Reading an antibody interface on a zinc-finger domain protein

The starting design is an antibody Fv modelled against a transcription factor zinc-finger domain-containing protein from Solirubrobacterales, possibly just one domain of it.

Target: MGTFGLLHCTGAGCAAPDVPLTVGPGFLVERVVRACGGCGRARSVGADPAGAPDEPCPDCGATAVRVDAALERLVTGRTATVPCSRCGAPLTWQFRGLWD

Starting design: VH: QVQLVQSGAEVKKPGSSVKVSCKASGGIFSIFAIGWVRQAPGQGLEWVGSVFPRSGRTNYARKFQGRVTITADKSSNIAYMELTSLRFEDTAVYYCARVNNYPIDDSGYYRYTHFDVWGQGTTVTVSS VL: QSALTQPPSASGSPGQSVTISCTGTYNDIGGHNLVSWYQQHAGKVPKLMIFEVSKRPSGVPDRFSGSKSGNTASLTVSGLQAEDEADYYCSSINSITLKFVFGGGTKLTVL

Predicted starting complex, target first:
Amino acid sequence: MGTFGLLHCTGAGCAAPDVPLTVGPGFLVERVVRACGGCGRARSVGADPAGAPDEPCPDCGATAVRVDAALERLVTGRTATVPCSRCGAPLTWQFRGLWD
Amino acid sequence: QVQLVQSGAEVKKPGSSVKVSCKASGGIFSIFAIGWVRQAPGQGLEWVGSVFPRSGRTNYARKFQGRVTITADKSSNIAYMELTSLRFEDTAVYYCARVNNYPIDDSGYYRYTHFDVWGQGTTVTVSS
Amino acid sequence: QSALTQPPSASGSPGQSVTISCTGTYNDIGGHNLVSWYQQHAGKVPKLMIFEVSKRPSGVPDRFSGSKSGNTASLTVSGLQAEDEADYYCSSINSITLKFVFGGGTKLTVL
């Protein structure tokens, strides 16, 4: 099974909303986290190498994504520093439960 | 109202196997997660493992890896826990419990966090 | 060795408050808010009292409260009553292994 969690910006006064993400094996799909190609926001996408996000980026509308190793480490519970795309402060990963 | 009703008490010999059932009523069984928690006489609660009936995915406590198999039958709304190579220290009450299921959004996916509904328990006694 | 450490016993007189601690690792407790607490009277099945650190299910009195600081979660029972005499277990999910863990349990005695 996979995980569900929130990416949270630690920047004082930053208005960035928490970003909900599903990560790892779920019921029908395996999910991986990528950075939005337009704005850098974290996106949960299918692990299909040719796959695009199911929806356009909520922040910028882009459909392209790119690999971001630090972001992938962070959302799998490993040590990483990932800056918020809005204010540059570090993001934290907040585990919120099991996902299937 | 979700209810979990377990099979009756078992007396087993060392080296044998036991299979305990847990029938769910109410709710939608396919989106549950079912955990198994045991309690030896005079001892605390110990998680054995869990299953997600929708996917069949399981996770087991390290100490039971290789001896436990947890399954779910969506057509009958029954989860099973089978423990093999029984030892005297496996004598315990075995509970099934539902792990709560919160919707993440309208996607049909859920997050799972804690045990909110418990079965009545099944006493398994390992004796020669 | 339980993954989460609780005191084996606690006690208080009727009307007093008692706090039961539950200590784990960052991955068990400190890094997230998924601690739950279960009450078990002798010979009975466990009952959920607190989930997600501090939330009460419907029907649980507000004299049961939960909190967390660092790697330690706490259950506080205020206004102790005789029926609060029971065993109390904390539980969480390890954020790396995705396994449930329980504390060793605390026997609460009402004097």

Binder residues are marked HC (heavy chain) or LC (light chain) and numbered sequentially along each chain. CDR-H2 sits against the target's Met1, its Pro25–Phe27 loop and its terminal Asp100. CDR-H3 follows the target strand from Arg96 to Trp99 and reaches Phe4, while CDR-L1 and CDR-L3 gather around target Phe95 and Leu98.

All structures and binding outcomes here are predictions from modelling, not measurements. Each variant is compared with the parent sequence, meaning the best design so far.

1. Q: What happens with HC R54S in CDR-H2 and HC Y110L in CDR-H3? A: Computed binding goes down. HC Ser54 still meets target Phe27, and HC Leu110, like the tyrosine, only grazes target Leu98, Trp99 and Asp100. The contacts offer no clear explanation, though serine has less surface to lay against a ring.

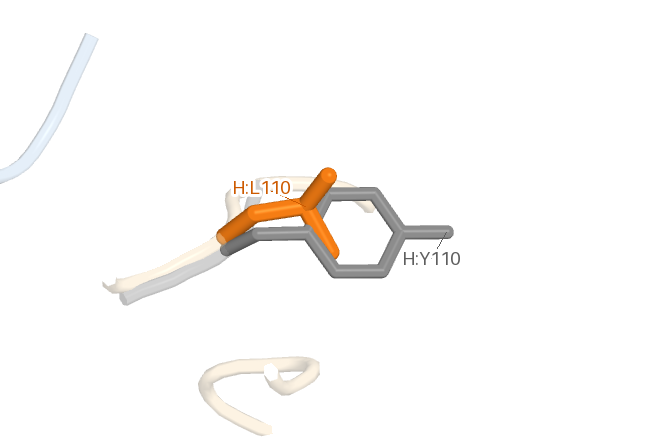
HC Y110L, with no target residue near enough to draw; close-ups show old side chains in gray, new ones in orange and target residues in blue. In every panel, a dashed line is a polar contact in that particular model; only those that persist from model to model count as bonds in the text.

2. Q: How do HC R57Y in CDR-H2 and HC Y112D in CDR-H3 fare? A: Computed binding goes down sharply, and no reliable pose emerges. In the parent sequence, HC Arg57 rests on target Pro25, hydrogen-bonds to the Gly26 backbone and forms a salt bridge with Asp100. HC Tyr112 lies against target Leu98 and pairs with its backbone. Tyrosine cannot make the salt bridge, and aspartate would put charge beside a hydrophobic side chain; either could matter.

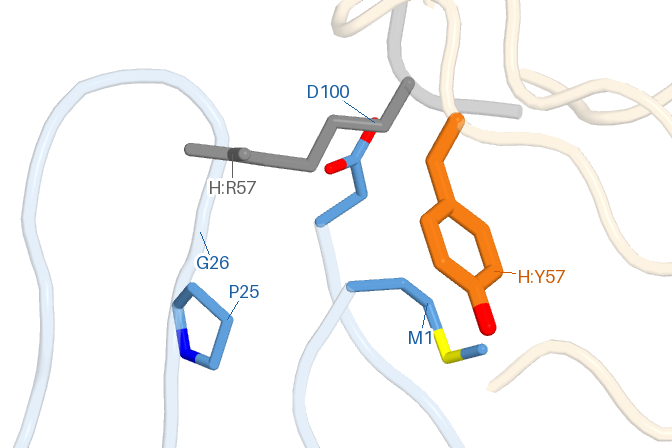
HC R57Y with target Met1, Pro25, Gly26 and Asp100.

3. Q: What about HC R54N with LC I93V in CDR-L3? A: Computed binding goes down, and the binder's placement is uncertain. Both substitutions shorten side chains that touched hydrophobic groups: HC Arg54 on target Phe27, and LC Ile93 on target Phe95 and Leu98. Looser packing is a plausible cause.

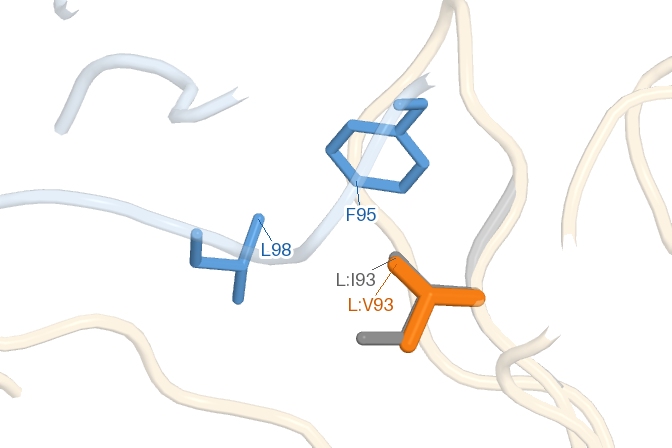
LC I93V with target Phe95 and Leu98.

4. Q: What follows from HC Y112W plus LC H32S in CDR-L1? A: Computed binding holds about level. HC Trp112 keeps the backbone bond and packing with target Leu98, and extends to Trp99 and Asp100. LC Ser32 still touches target Phe95, LC Gly31 gains a backbone bond to it, and LC Asn33 reaches target Arg96. A larger ring appears to fit, but the added contacts bring no net benefit.

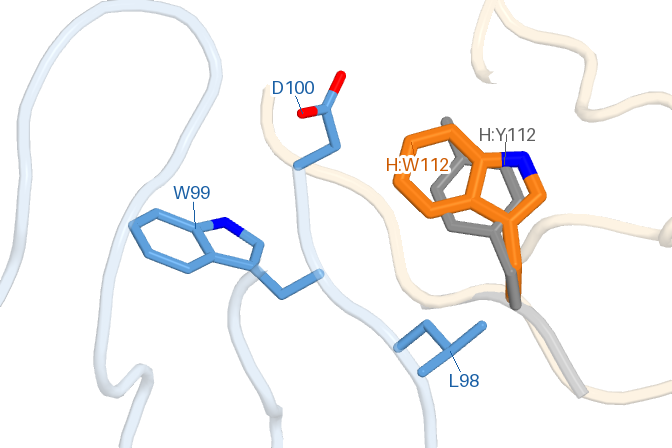
HC Y112W with target Leu98, Trp99 and Asp100.

5. Q: Where does HC R57H with LC I93G lead? A: Computed binding goes down steeply, with no dependable pose. Histidine is shorter than arginine and mostly neutral, a weaker partner for target Asp100. Glycine removes the LC side chain that met target Phe95 and Leu98. The drop exceeds that of the LC Val93 variant, consistent with a need for bulk there, although the accompanying substitutions differ.

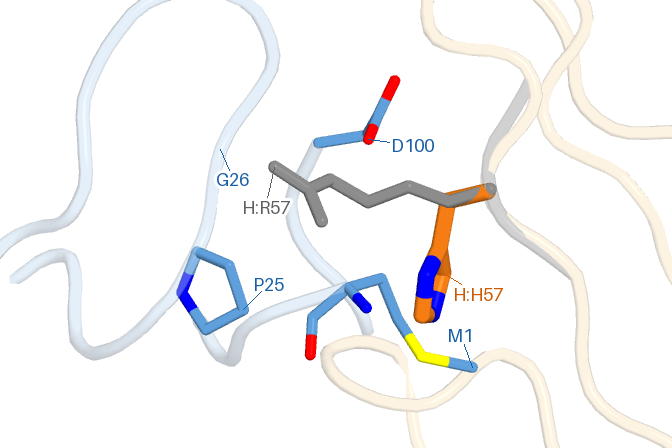
HC R57H, laid onto the earlier design's pose, with target Met1, Pro25, Gly26 and Asp100.

6. Q: How does HC I104L in CDR-H3 combine with LC F100I in CDR-L3? A: Computed binding is essentially unchanged. HC Leu104 covers target Phe4 as isoleucine did, while LC Ile100 loses the ring's steady contact with target Leu98. HC Tyr109 now meets target Phe27, and LC Asn33 meets target Arg96, perhaps offsetting that loss.

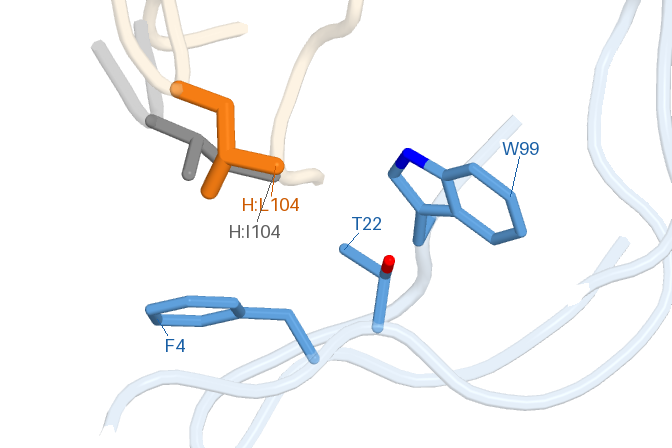
HC I104L with target Phe4, Thr22 and Trp99.

7. Q: What is the effect of HC Y112L with LC L98F in CDR-L3? A: Computed binding goes down by a wide margin, and the model cannot settle on a pose. The original LC Leu98 nestles among target Met1, Thr3, Phe95 and Leu98, where phenylalanine may be too bulky. HC position 112 also loses its ring beside target Leu98, so the cause cannot be assigned to one substitution.

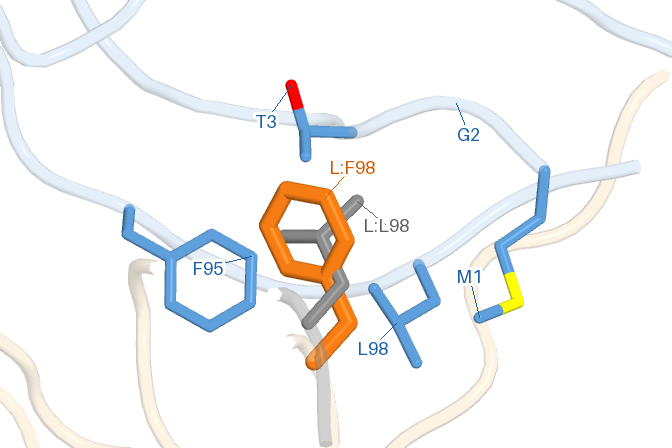
LC L98F with target Met1, Gly2, Thr3, Phe95 and Leu98.

8. Q: And HC Y110F with LC L98H? A: Here computed binding goes down. HC Phe110 stays at the fringe, as the tyrosine did. LC His98 hydrogen-bonds to the target Met1 backbone and still touches Thr3 and Leu98, but gives up packing against Met1 and Phe95. A polar bond seems a poor exchange for hydrophobic fit here.

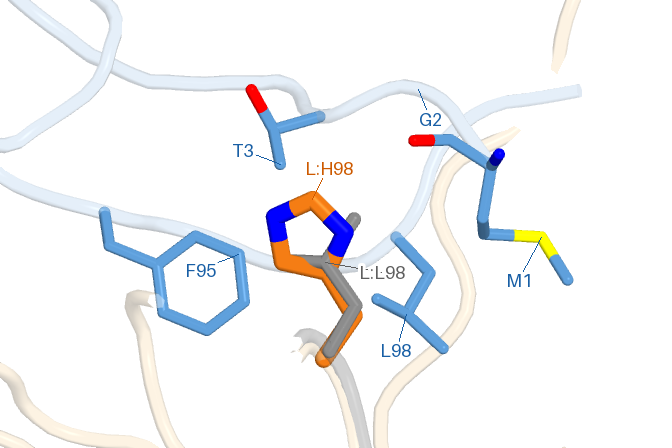
LC L98H with target Met1, Gly2, Thr3, Phe95 and Leu98.

9. Q: What do HC R54F and HC Y110H do together? A: They send computed binding down and leave the pose in doubt. Phenylalanine might be expected to suit target Phe27, but it lacks arginine's flexibility and charge. Histidine replaces a tyrosine that only brushed the target. Without trustworthy new contacts, the cause remains open.

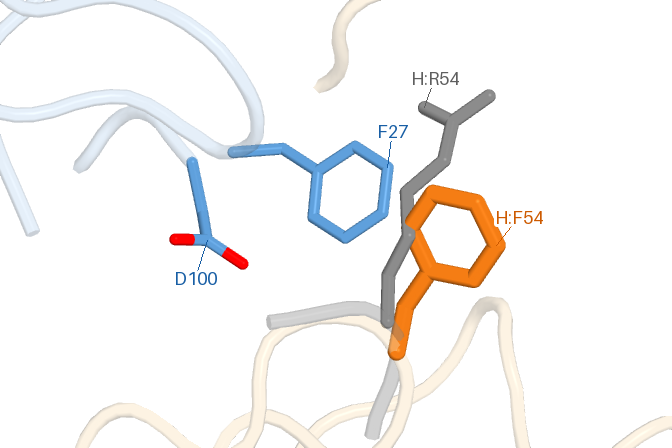
HC R54F with target Phe27 and Asp100.

10. Q: How does HC R54H perform alongside HC R111K in CDR-H3? A: Down goes computed binding, without a well-defined pose. HC Arg111 lay against target Phe4 and hydrogen-bonded to the Arg96 backbone. Lysine keeps the charge but lacks the flat guanidinium group, which may matter beside a ring. Histidine also shortens the HC side chain facing target Phe27.

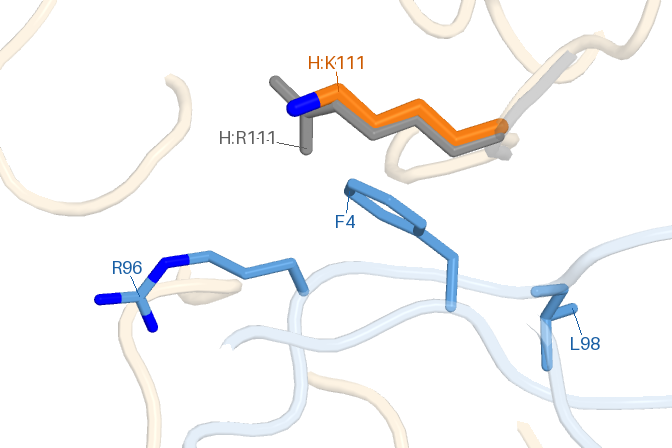
HC R111K with target Phe4, Arg96 and Leu98.

11. Q: What comes of HC R57F with HC Y109I in CDR-H3? A: Computed binding stays about the same. HC Phe57 loses the bonds to target Gly26 and Asp100 but lies against Met1 and Pro25, and HC Ile109 retains contact with target Trp99. Nonpolar packing apparently can replace the salt bridge. The steep drops in variants 2 and 5 may therefore owe much to HC Y112D and LC I93G.

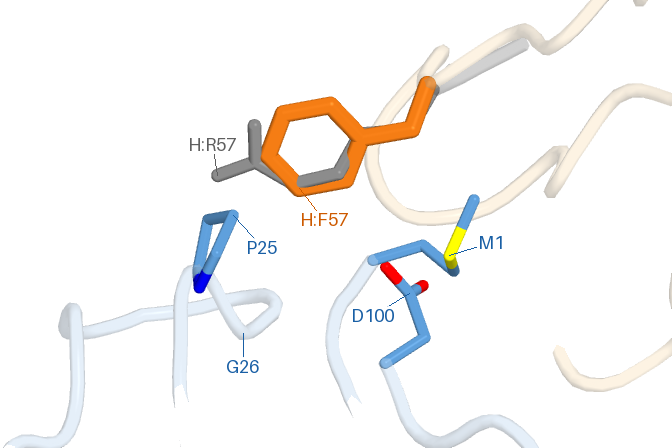
HC R57F with target Met1, Pro25, Gly26 and Asp100.

12. Q: What results from HC Y102E and HC R111Y, both in CDR-H3? A: Computed binding goes up strongly, and this variant becomes the parent sequence. HC Tyr111 gives up the hydrogen bond to the target Arg96 backbone but packs against both Phe4 and Arg96. HC Tyr109 gains a bond to the target Phe27 backbone. HC position 102 has no steady contact before or after. A neutral ring may suit the aromatic and positive target groups better than arginine does, although the glutamate could contribute indirectly.

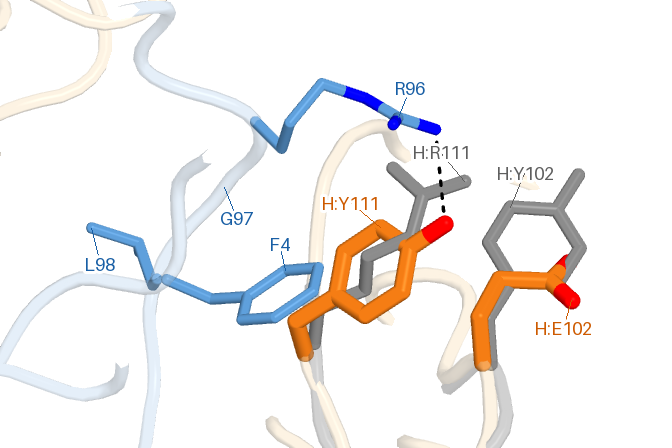
HC R111Y and HC Y102E with target Phe4, Arg96, Gly97 and Leu98.

13. Q: How does the parent sequence respond to HC F52Y and HC R54L in CDR-H2? A: Computed binding goes down heavily. HC Tyr52 keeps phenylalanine's contacts with target Met1, Leu98 and Asp100, and HC Leu54 stays on target Phe27. The backbones of HC Leu54 and Ser55 gain bonds to target Asp100. However, HC Asn59 leaves target Met1, and HC Tyr109 loses its bond to target Phe27. The added hydroxyl may crowd the site, or the lost charge may matter; the contacts only partly explain so large a drop.

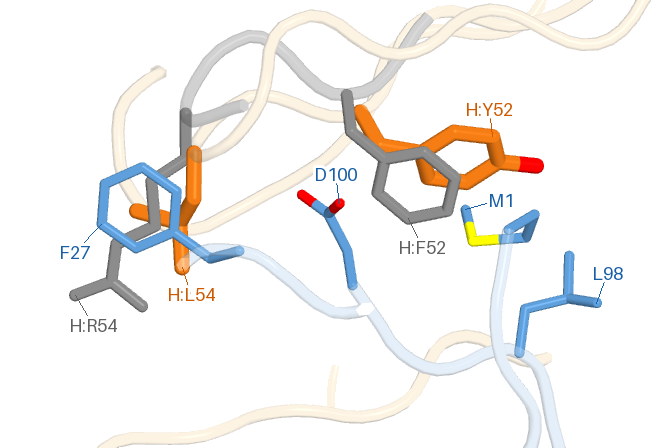
HC F52Y and HC R54L with target Met1, Phe27, Leu98 and Asp100.

14. Q: What about HC P53V in CDR-H2 with HC E102Y, which restores the original tyrosine? A: Computed binding goes up, and both substitutions carry forward into the parent sequence. Neither position steadily touches the target, before or after, but HC Arg57 adds contact with target Met1. Removing proline's constraint may let the loop settle differently. The glutamate is dispensable in this setting, which points to HC Tyr111 as the likelier source of the earlier gain.

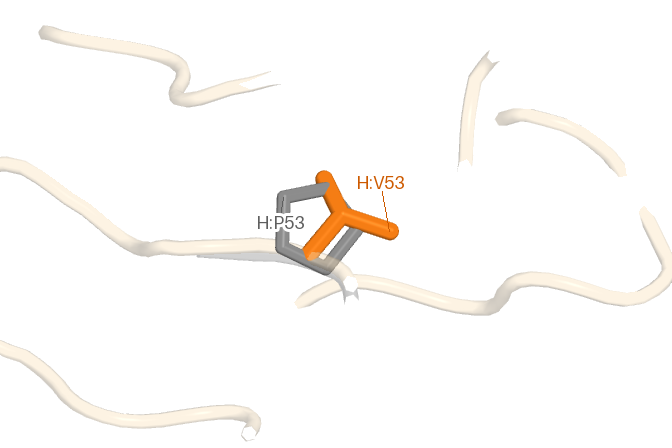
HC P53V, with no target residue close enough to draw.

15. Q: How do HC S55K in CDR-H2 and HC Y109M fare? A: Computed binding goes down. HC Lys55 still touches target Phe27 and bonds to its backbone, but lacks serine's bond to Asp100. HC Met109 keeps only target Trp99, whereas tyrosine also reached Phe27 and Val29 and bonded to the Phe27 backbone. HC Tyr111 gains target Gly97, while HC Arg57 and Asn59 lose target Pro25 and Met1, respectively. Isoleucine was tolerated at HC position 109 earlier, so the tyrosine may matter more in this parent sequence, or lysine may be responsible.

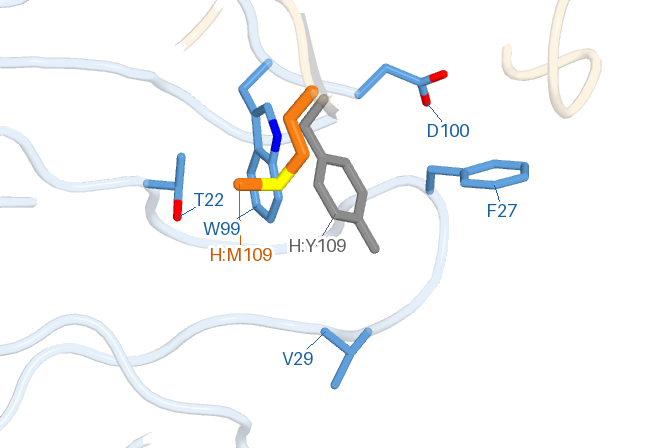
HC Y109M with target Thr22, Phe27, Val29, Trp99 and Asp100.

16. Q: What happens with HC F52R and HC S55F? A: Computed binding goes down a long way. HC Arg52 forms a salt bridge with target Asp100 but abandons Met1 and Leu98. HC Phe55 touches target Phe27 but cannot bond to Asp100. HC Arg54 loses target Phe27, and HC Arg57 loses target Pro25 and its own salt bridge. The new ion pair seems merely to displace the old one, at the cost of packing.

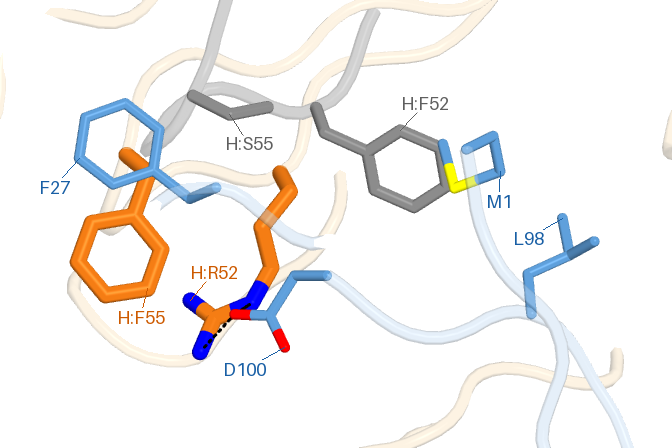
HC F52R and HC S55F with target Met1, Phe27, Leu98 and Asp100.

Variant 14 is the best overall. It differs from the start by HC P53V and HC R111Y, with much higher computed binding and a confidently predicted interface.

Final design: VH: QVQLVQSGAEVKKPGSSVKVSCKASGGIFSIFAIGWVRQAPGQGLEWVGSVFVRSGRTNYARKFQGRVTITADKSSNIAYMELTSLRFEDTAVYYCARVNNYPIDDSGYYYYTHFDVWGQGTTVTVSS VL: QSALTQPPSASGSPGQSVTISCTGTYNDIGGHNLVSWYQQHAGKVPKLMIFEVSKRPSGVPDRFSGSKSGNTASLTVSGLQAEDEADYYCSSINSITLKFVFGGGTKLTVL

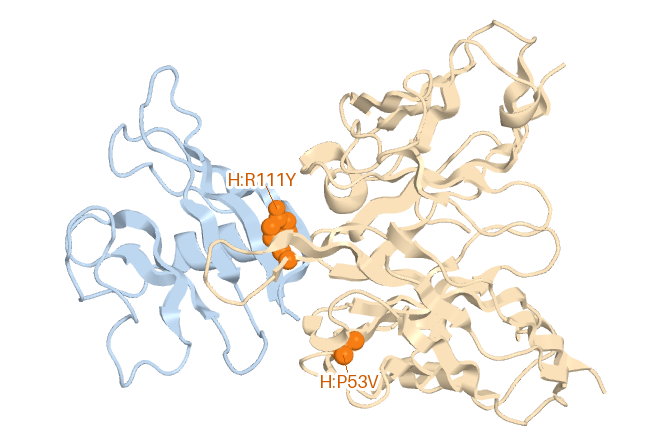
The whole final complex, with the target pale blue, the binder pale orange and side chains that differ from the start as orange spheres.

What does this target want? Because substitutions came in pairs, preferences at single positions remain inferences. The predictions favor hydrophobic cover over target Met1, Phe95 and Leu98, supplied by phenylalanine at HC 52, an aromatic ring at HC 112, isoleucine at LC 93 and leucine at LC 98. They favor tyrosine at HC 111 against target Phe4 and Arg96, an aliphatic side chain at HC 104, and tyrosine at HC 109 spanning target Phe27, Val29 and Trp99.

Around target Phe27 and Asp100, they favor HC Arg54, a small hydrogen-bonding HC Ser55, and arginine or possibly phenylalanine at HC 57, with valine at nearby HC 53. They weigh against shrinking LC Ile93, putting a ring at LC 98, removing the ring at HC 112, replacing HC Arg54, and trading hydrophobic packing for an isolated hydrogen bond or salt bridge.